The starting design was a 77-residue minibinder against a NEAT domain-containing protein from Bacillota. It lay with its second helix across the target's strands, while its third helix covered the neighboring surface.

Target sequence: MSKFKRFLAVFLAAAMTLSGASYADDAVPAETAETGTDAVAPISNNYYNTPIARLTNKGNGKMSIYFSITAKYKMKKLGATSVNIYKNGKFYTYFFYSQSGWEDIMAYNTTSMSFTKSYTGSTGASYYVVVAAFAYNGSSEKSEQAITNTINT

Starting binder sequence: MIEKFEEIFKKIKIKVKEKTKSEEVFHMLYNFELMLEYVKENPTPSNIKRLKNSLKDLLKFLKEKGIVVDVEFDFED

The two are predicted to dock like this:
Amino acid sequence: MSKFKRFLAVFLAAAMTLSGASYADDAVPAETAETGTDAVAPISNNYYNTPIARLTNKGNGKMSIYFSITAKYKMKKLGATSVNIYKNGKFYTYFFYSQSGWEDIMAYNTTSMSFTKSYTGSTGASYYVVVAAFAYNGSSEKSEQAITNTINT
Amino acid sequence: MIEKFEEIFKKIKIKVKEKTKSEEVFHMLYNFELMLEYVKENPTPSNIKRLKNSLKDLLKFLKEKGIVVDVEFDFED
């Protein structure tokens, strides 16, 4: 298991423990599955449709990072909180939407957004990108990882 | 120098846990932790500069959320 997955699981578990101590006694898995339409699991994501993330090789170590997300209703914040670069299967660096030059990966008061960001890496390496998709409706947040294809530079 | 970043991050984690339950904020802490761990294993001057910038950006983000963490750190090199 990659170091990234272990760290992410620990952080999410800690946050969910603070808010979700009651989860164990709800038998929610059976009930959510039991809607018979658990395949409909529209309940599991009432915020947005599956985000799209794609990495395009531009040559000479350059790549283009595409992300798109469409909300089911207008969101106060919609987009990505971060873009995470993985080189040769390992975490390498990341960018927040609050950083200079990266503000455009988050949008506001909208039902949809997309972006294309450039990144210059090394030649002769493999890259994939993990985009932390995020939606905030004014009361509640939803996030997930949207993972690109892998390219070889 | 890495020890300084670790000390500062400990203070940040404590303050954030006092101030918010926001999943967004904890995800930002996690991203910084990933960068910190990468730079610990690869402590080149370039990577240390990247970690400095990440810390600067994290503190700016937290301040915008009303979470101020007093740190003594030179961000200007």

Near the start of helix 2, binder Glu24 formed a salt bridge with target Lys77. Further along, binder Met28, Leu34, Met35 and Tyr38 met an aromatic-rich stretch of the target running from Phe91 to Tyr97. From helix 3, binder Ser54 touched target Tyr94, and binder Asp57 hydrogen-bonded to target Gln99.

All structures and effects described here are computed predictions, plausible but untested by experiment. Each round edited the best design so far, called the reference, and was compared with it.

## Round 1: Leu34Ile

Predicted binding by the Leu34Ile variant trailed that of the starting design. Leu34 had rested against target Phe91, but with isoleucine the binder could not be placed reliably. Isoleucine branches closer to the backbone, so it may reach that ring less easily or sit less well in the helix. The edit was dropped.

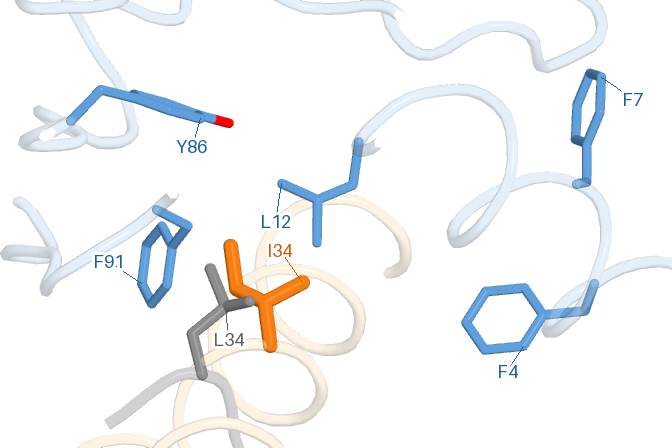
Leu34Ile near target Phe91, with the old side chain in gray, the new one in orange and target residues in blue. Only one of the repeated predictions is pictured each time, with dashes for its possible hydrogen bonds; some don't hold up in repeat predictions, and the text doesn't count them.

## Round 2: Met28Phe and Met35Phe

With Met28Phe and Met35Phe, the binder was predicted to hold the target more firmly, and this became the reference. The pose shifted. Position 28 kept target Phe96 but traded Thr81 and Tyr97 for Tyr94, while position 35 added target Phe91 to its contacts with Thr93 and Tyr94. Nearby, binder Phe61 gained target Phe96 as binder Asn31 and Leu58 lost it.

Rigid rings plausibly suit this aromatic surface better than flexible methionines, though neither edit can be credited alone.

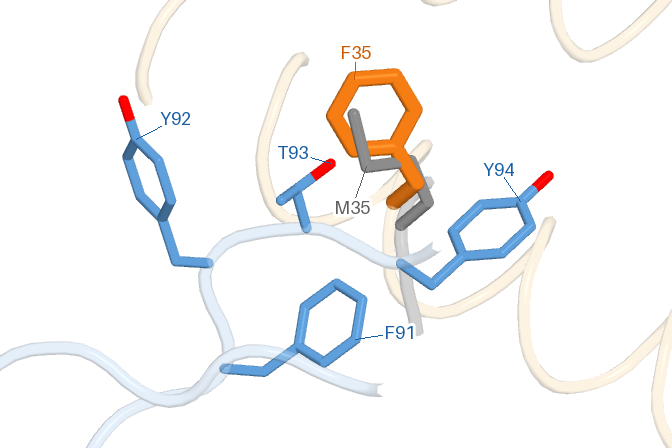
Met35Phe beside target Phe91, Tyr92, Thr93 and Tyr94.

## Round 3: Phe28Ser and Phe35Asn

For the Phe28Ser and Phe35Asn variant, predicted affinity fell far below the reference. No dependable pose emerged. The phenylalanines had covered target Phe91, Thr93, Tyr94 and Phe96, and small polar replacements would probably leave much of that hydrophobic surface bare. Both rings stayed.

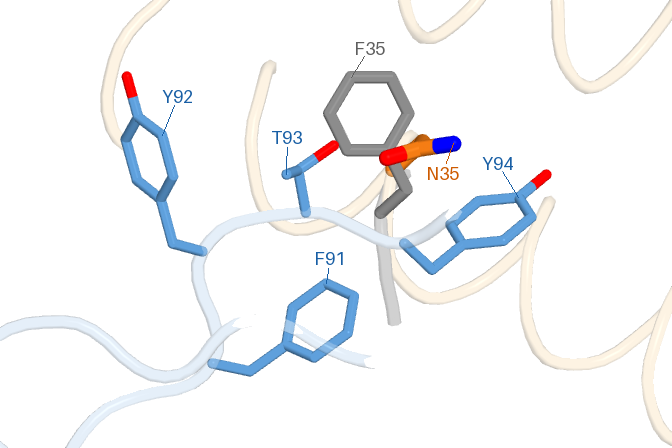
Phe35Asn, overlaid on the earlier pose, with target Phe91, Thr93 and Tyr94.

## Round 4: Phe26Ile and Leu34Trp

Modelled binding by the Phe26Ile and Leu34Trp variant lagged far behind the reference, and the pair was discarded. Phe26 had touched target Phe4 and Phe7, and Leu34 had touched target Phe91, but the variant's placement was too uncertain to read contacts from. Together with round 1, this hints that position 34 is sensitive to shape, although the loss of the ring at 26 could also be responsible.

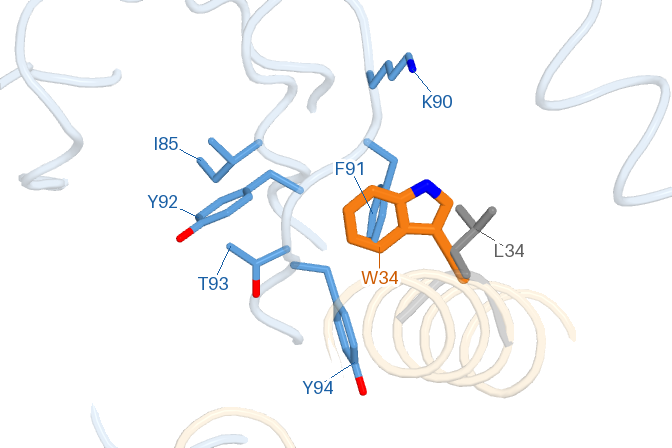
Leu34Trp, overlaid on the earlier pose, near target Phe91, Tyr92 and Thr93.

## Round 5: His27Phe

With His27Phe, the binder was expected to hold the target much less firmly. His27 had hydrogen-bonded to target Thr81 and Ser143 while leaning against Phe96. Phenylalanine only grazed Ser143, and binder Asn31 also lost its hydrogen bond to target Asn84.

Histidine offers both a flat ring and hydrogen-bonding nitrogens, and this partly polar site appears to need the nitrogens too. His27 was retained.

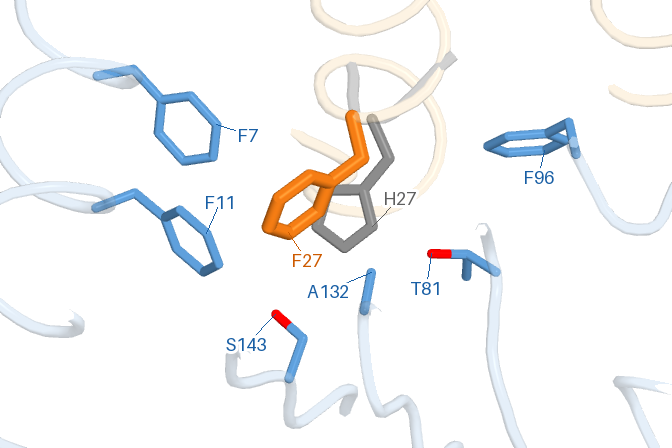
His27Phe among target Thr81, Phe96 and Ser143.

## Round 6: Phe32Trp and Phe35Ile

For the Phe32Trp and Phe35Ile variant, computed affinity dropped sharply, so the reference stood. Position 32 only skimmed target Tyr94 with either ring, and Ile35 reached the same target residues as Phe35. Binder Glu23 lost some contact with target Glu141, but the contacts do not really explain so large a decline.

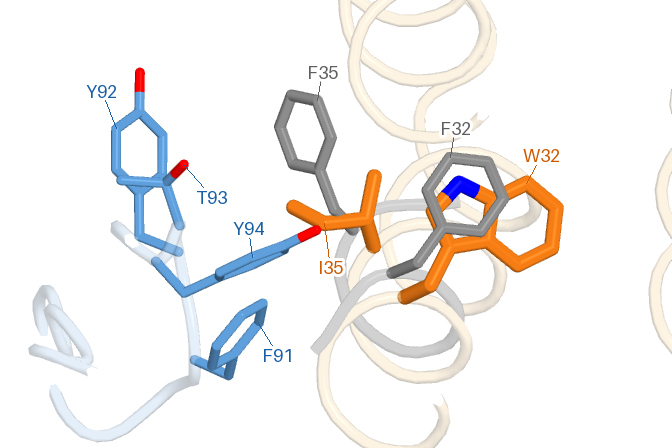
Phe35Ile and Phe32Trp with target Phe91, Thr93 and Tyr94.

## Round 7: Glu23His and Glu24Gln

Predicted binding by the Glu23His and Glu24Gln variant fell well short of the reference, and neither edit was kept. The model found no trustworthy pose. Glu23 had contacted target Glu141, while Glu24 had paired with target Lys77, hydrogen-bonded to Tyr97 and touched Phe134. Glutamine cannot form that salt bridge, which is a plausible cause, though His23 may have contributed.

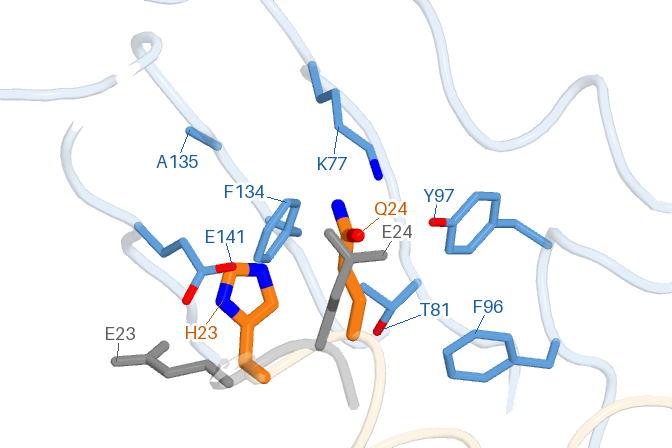
Glu23His and Glu24Gln, overlaid on the earlier pose, near target Lys77, Tyr97 and Glu141.

## Round 8: Glu24Asp and Arg50Lys

With Glu24Asp and Arg50Lys, the binder held the target far more firmly in the model, and both edits entered the reference. Asp24 preserved the interactions with target Lys77, Tyr97 and Phe134. In helix 3, Arg50 had hydrogen-bonded to target Thr93, whereas Lys50 had no persistent partner.

Elsewhere, binder His27 settled against target Thr81, and binder Ser54 gained a hydrogen bond to target Tyr94. Subtle reseating may account for the gain, since the edited residues' own contacts do not.

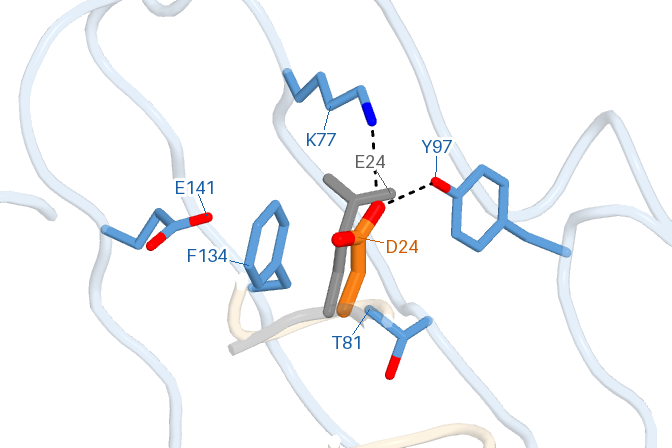
Glu24Asp with target Lys77, Tyr97, Phe134 and Glu141.

## Round 9: Tyr38Phe and Phe61Met

For the Tyr38Phe and Phe61Met variant, predicted affinity declined steeply, and it was set aside. Phe38 still lay against target Tyr92 without the hydroxyl. Met61 kept target Phe96 but lost the contacts Phe61 had made with Tyr97 and Ser98. That points tentatively to position 61, where a broad ring can span both strand and loop.

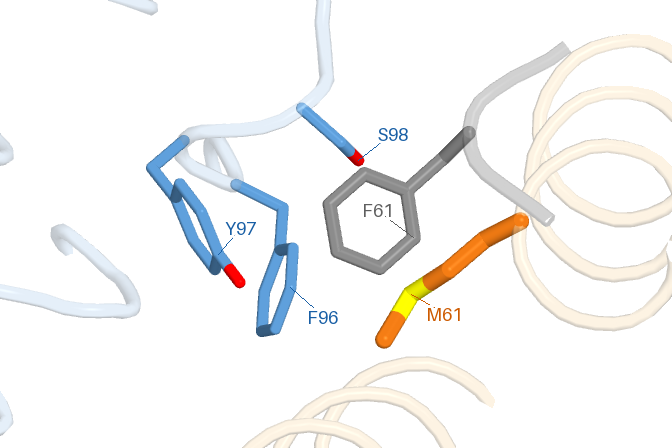
Phe61Met beside target Phe96, Tyr97 and Ser98.

## Round 10: Ser54Asp

Computed binding by the Ser54Asp variant far surpassed that of the reference, which it replaced. Serine had hydrogen-bonded to target Tyr94. Aspartate kept that bond, pressed against the tyrosine and added a hydrogen bond to target Gln99. Binder Lys50 also found the backbone of target Tyr94, and binder Tyr38 picked up target Phe91.

The carboxylate probably has the reach and the acceptor oxygens to bridge the tyrosine hydroxyl and the glutamine amide. Because the edit came alone, the predicted gain can be assigned to it.

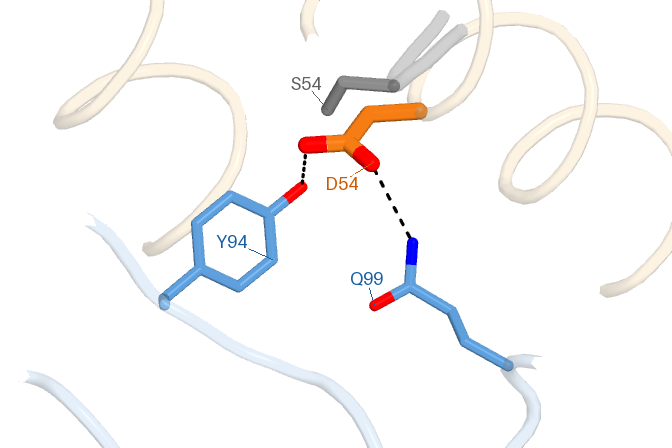
Ser54Asp with target Tyr94 and Gln99.

## Round 11: Glu23Ala and Phe26Tyr

With Glu23Ala and Phe26Tyr, the binder was predicted to hold the target about as firmly, so the reference was unchanged. Ala23 kept the backbone hydrogen bond to target Glu141. It lost the bond to target Ser143 but also removed a negative charge close to Glu141. Tyr26 exchanged target Phe4 for Leu8 and Phe11. Either both positions tolerate these changes, or their effects cancelled.

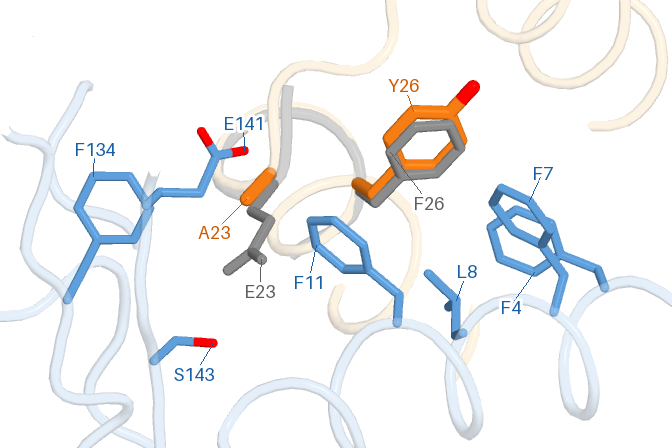
Glu23Ala and Phe26Tyr near target Phe4, Leu8, Phe11, Glu141 and Ser143.

## Round 12: Glu23Arg and Lys50Leu

For the Glu23Arg and Lys50Leu variant, modelled affinity fell a long way, and it was not adopted. Arg23 kept the contacts with target Glu141 and Ser143 and removed the like-charge pairing, but formed no salt bridge. Leu50 lost the hydrogen bond to the backbone of target Tyr94, as expected of a side chain with no donor.

The pose shifted, separating binder Lys13, Tyr30 and Tyr38 from target Phe4, Leu12 and Phe91, respectively. Either edit could have driven that movement.

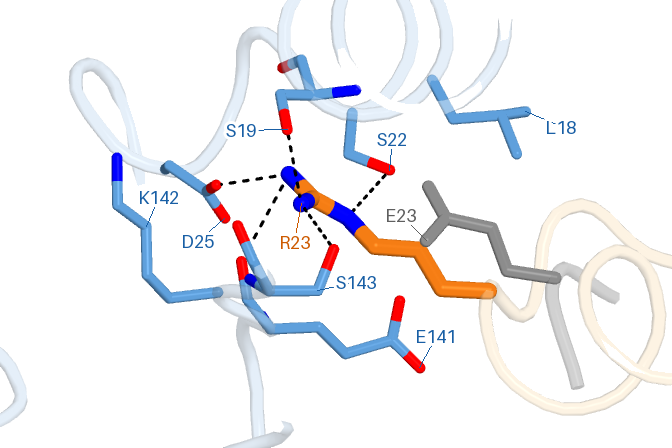
Glu23Arg near target Glu141, Lys142 and Ser143.

## Round 13: Glu23Gln and Asp54Leu

Predicted binding by the Glu23Gln and Asp54Leu variant was much weaker than that of the reference, which remained in place. Gln23 kept its partners and added a hydrogen bond to the backbone of target Glu141. Leu54 still touched target Tyr94 but could not hydrogen-bond to it or to Gln99. Binder Lys50 and Asp57 lost their bonds to those same residues, and binder Phe28 left Tyr94.

With the losses clustered around position 54, the leucine is the likelier cause, consistent with round 10.

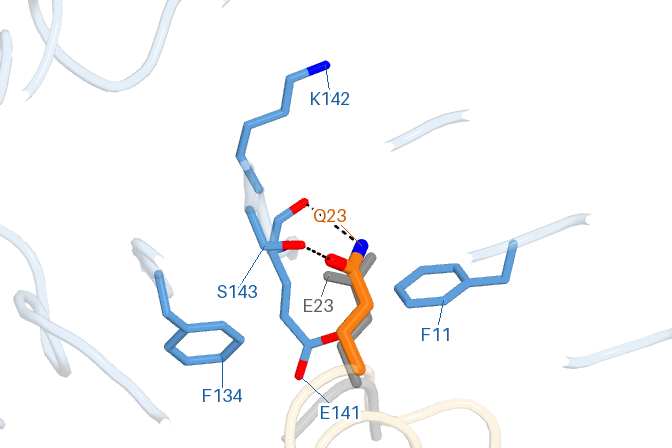
Glu23Gln with target Phe134, Glu141 and Ser143.

## Round 14: Asp24Glu

With Asp24Glu, the binder was expected to hold the target about as firmly as before, and Asp24 stayed. Both acids engaged target Lys77, Tyr97 and Phe134, and with glutamate, binder Ser22 gained a hydrogen bond to target Glu141.

Side-chain length therefore seemed to matter little here. This suggests that round 8 owed more to Arg50Lys than to Glu24Asp, although position 54 had changed in between.

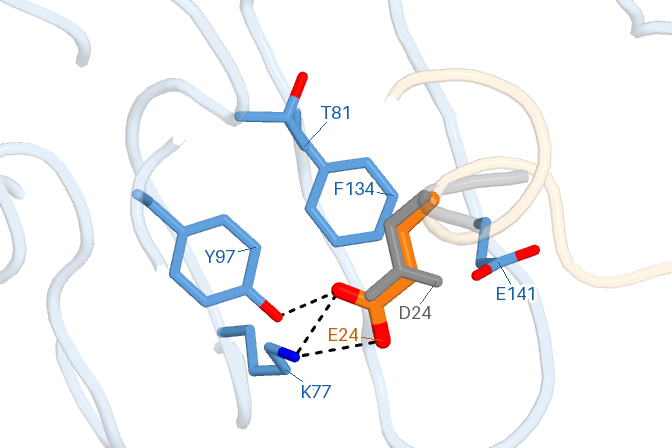
Asp24Glu, with the old binder overlaid on the new pose, near target Lys77, Tyr97 and Phe134.

## Round 15: Leu29Ile

For the Leu29Ile variant, predicted affinity stayed roughly level, and the edit was not carried forward. Leu29 had touched target Phe4, while isoleucine made no lasting contact. That interaction apparently contributed little. The same substitution had been costly at position 34, so its effect depends on the site.

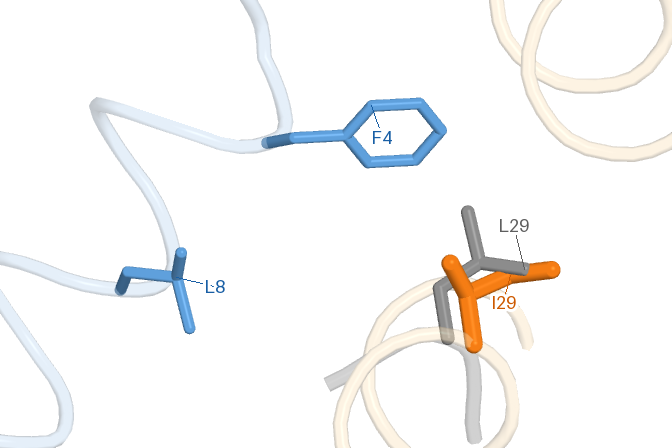
Leu29Ile near target Phe4 and Leu8.

## Round 16: Phe28Met and Leu29Val

Modelled binding by the Phe28Met and Leu29Val variant trailed the reference by a wide margin, and both edits were dropped. Met28 kept target Phe96 but lost Tyr94, Val29 lost target Phe4, and binder Asp57 no longer hydrogen-bonded to target Gln99. Since losing Phe4 had been tolerated in round 15, the missing ring at 28 is the stronger suspect, though valine was never tested alone.

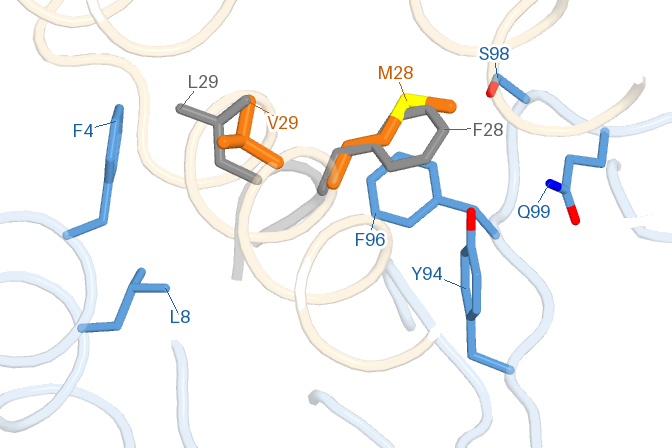
Phe28Met and Leu29Val with target Phe4, Tyr94 and Phe96.

## Round 17: Asp24Ser and Asp54Leu

With Asp24Ser and Asp54Leu, the binder was predicted to hold the target far less firmly, and the reference was kept. The variant had no reliable pose. It removed the carboxylate that paired with target Lys77 as well as the one that bridged target Tyr94 and Gln99. Leu54 had already appeared in a poorly performing variant, so the cost of Ser24 itself remains uncertain.

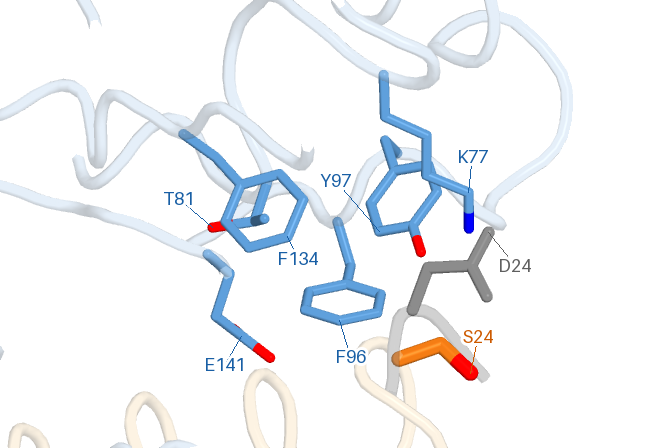
Asp24Ser near target Lys77, Tyr97 and Phe134.

## The best design and what the target favors

The best design overall came from round 10 and carried Glu24Asp, Met28Phe, Met35Phe, Arg50Lys and Ser54Asp. It was predicted to bind far better than the start, with a confidently modelled interface.

Final binder sequence: MIEKFEEIFKKIKIKVKEKTKSEDVFHFLYNFELFLEYVKENPTPSNIKKLKNDLKDLLKFLKEKGIVVDVEFDFED

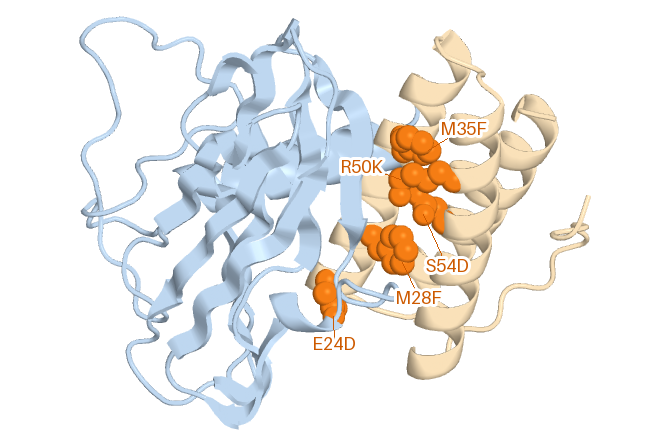
The final complex, with the target in pale blue, the binder in pale orange and side chains that differ from the start as orange spheres.

The predictions favor an aromatic core against the target's Phe91 to Tyr97 stretch. On the binder, that means phenylalanine at 28 and 35 and probably at 61, with leucine at 34. The evidence for those rings came from paired edits, so their individual contributions are uncertain.

Around that core, the predictions favor specific polar partners. The clearest are binder Asp54, for target Tyr94 and Gln99, and binder His27, for target Thr81 and Ser143. An acid of either length appears to suit position 24, opposite target Lys77, and lysine at 50 can reach the backbone of target Tyr94. There seems to be some latitude at 23, 26 and 29, where alanine, tyrosine and isoleucine were tolerated.

The changes to avoid, on these predictions, are smaller or polar replacements for the core rings, reshaping Leu34, neutralizing position 24, and putting purely hydrophobic side chains at the hydrogen-bonding positions 27, 54 and possibly 50.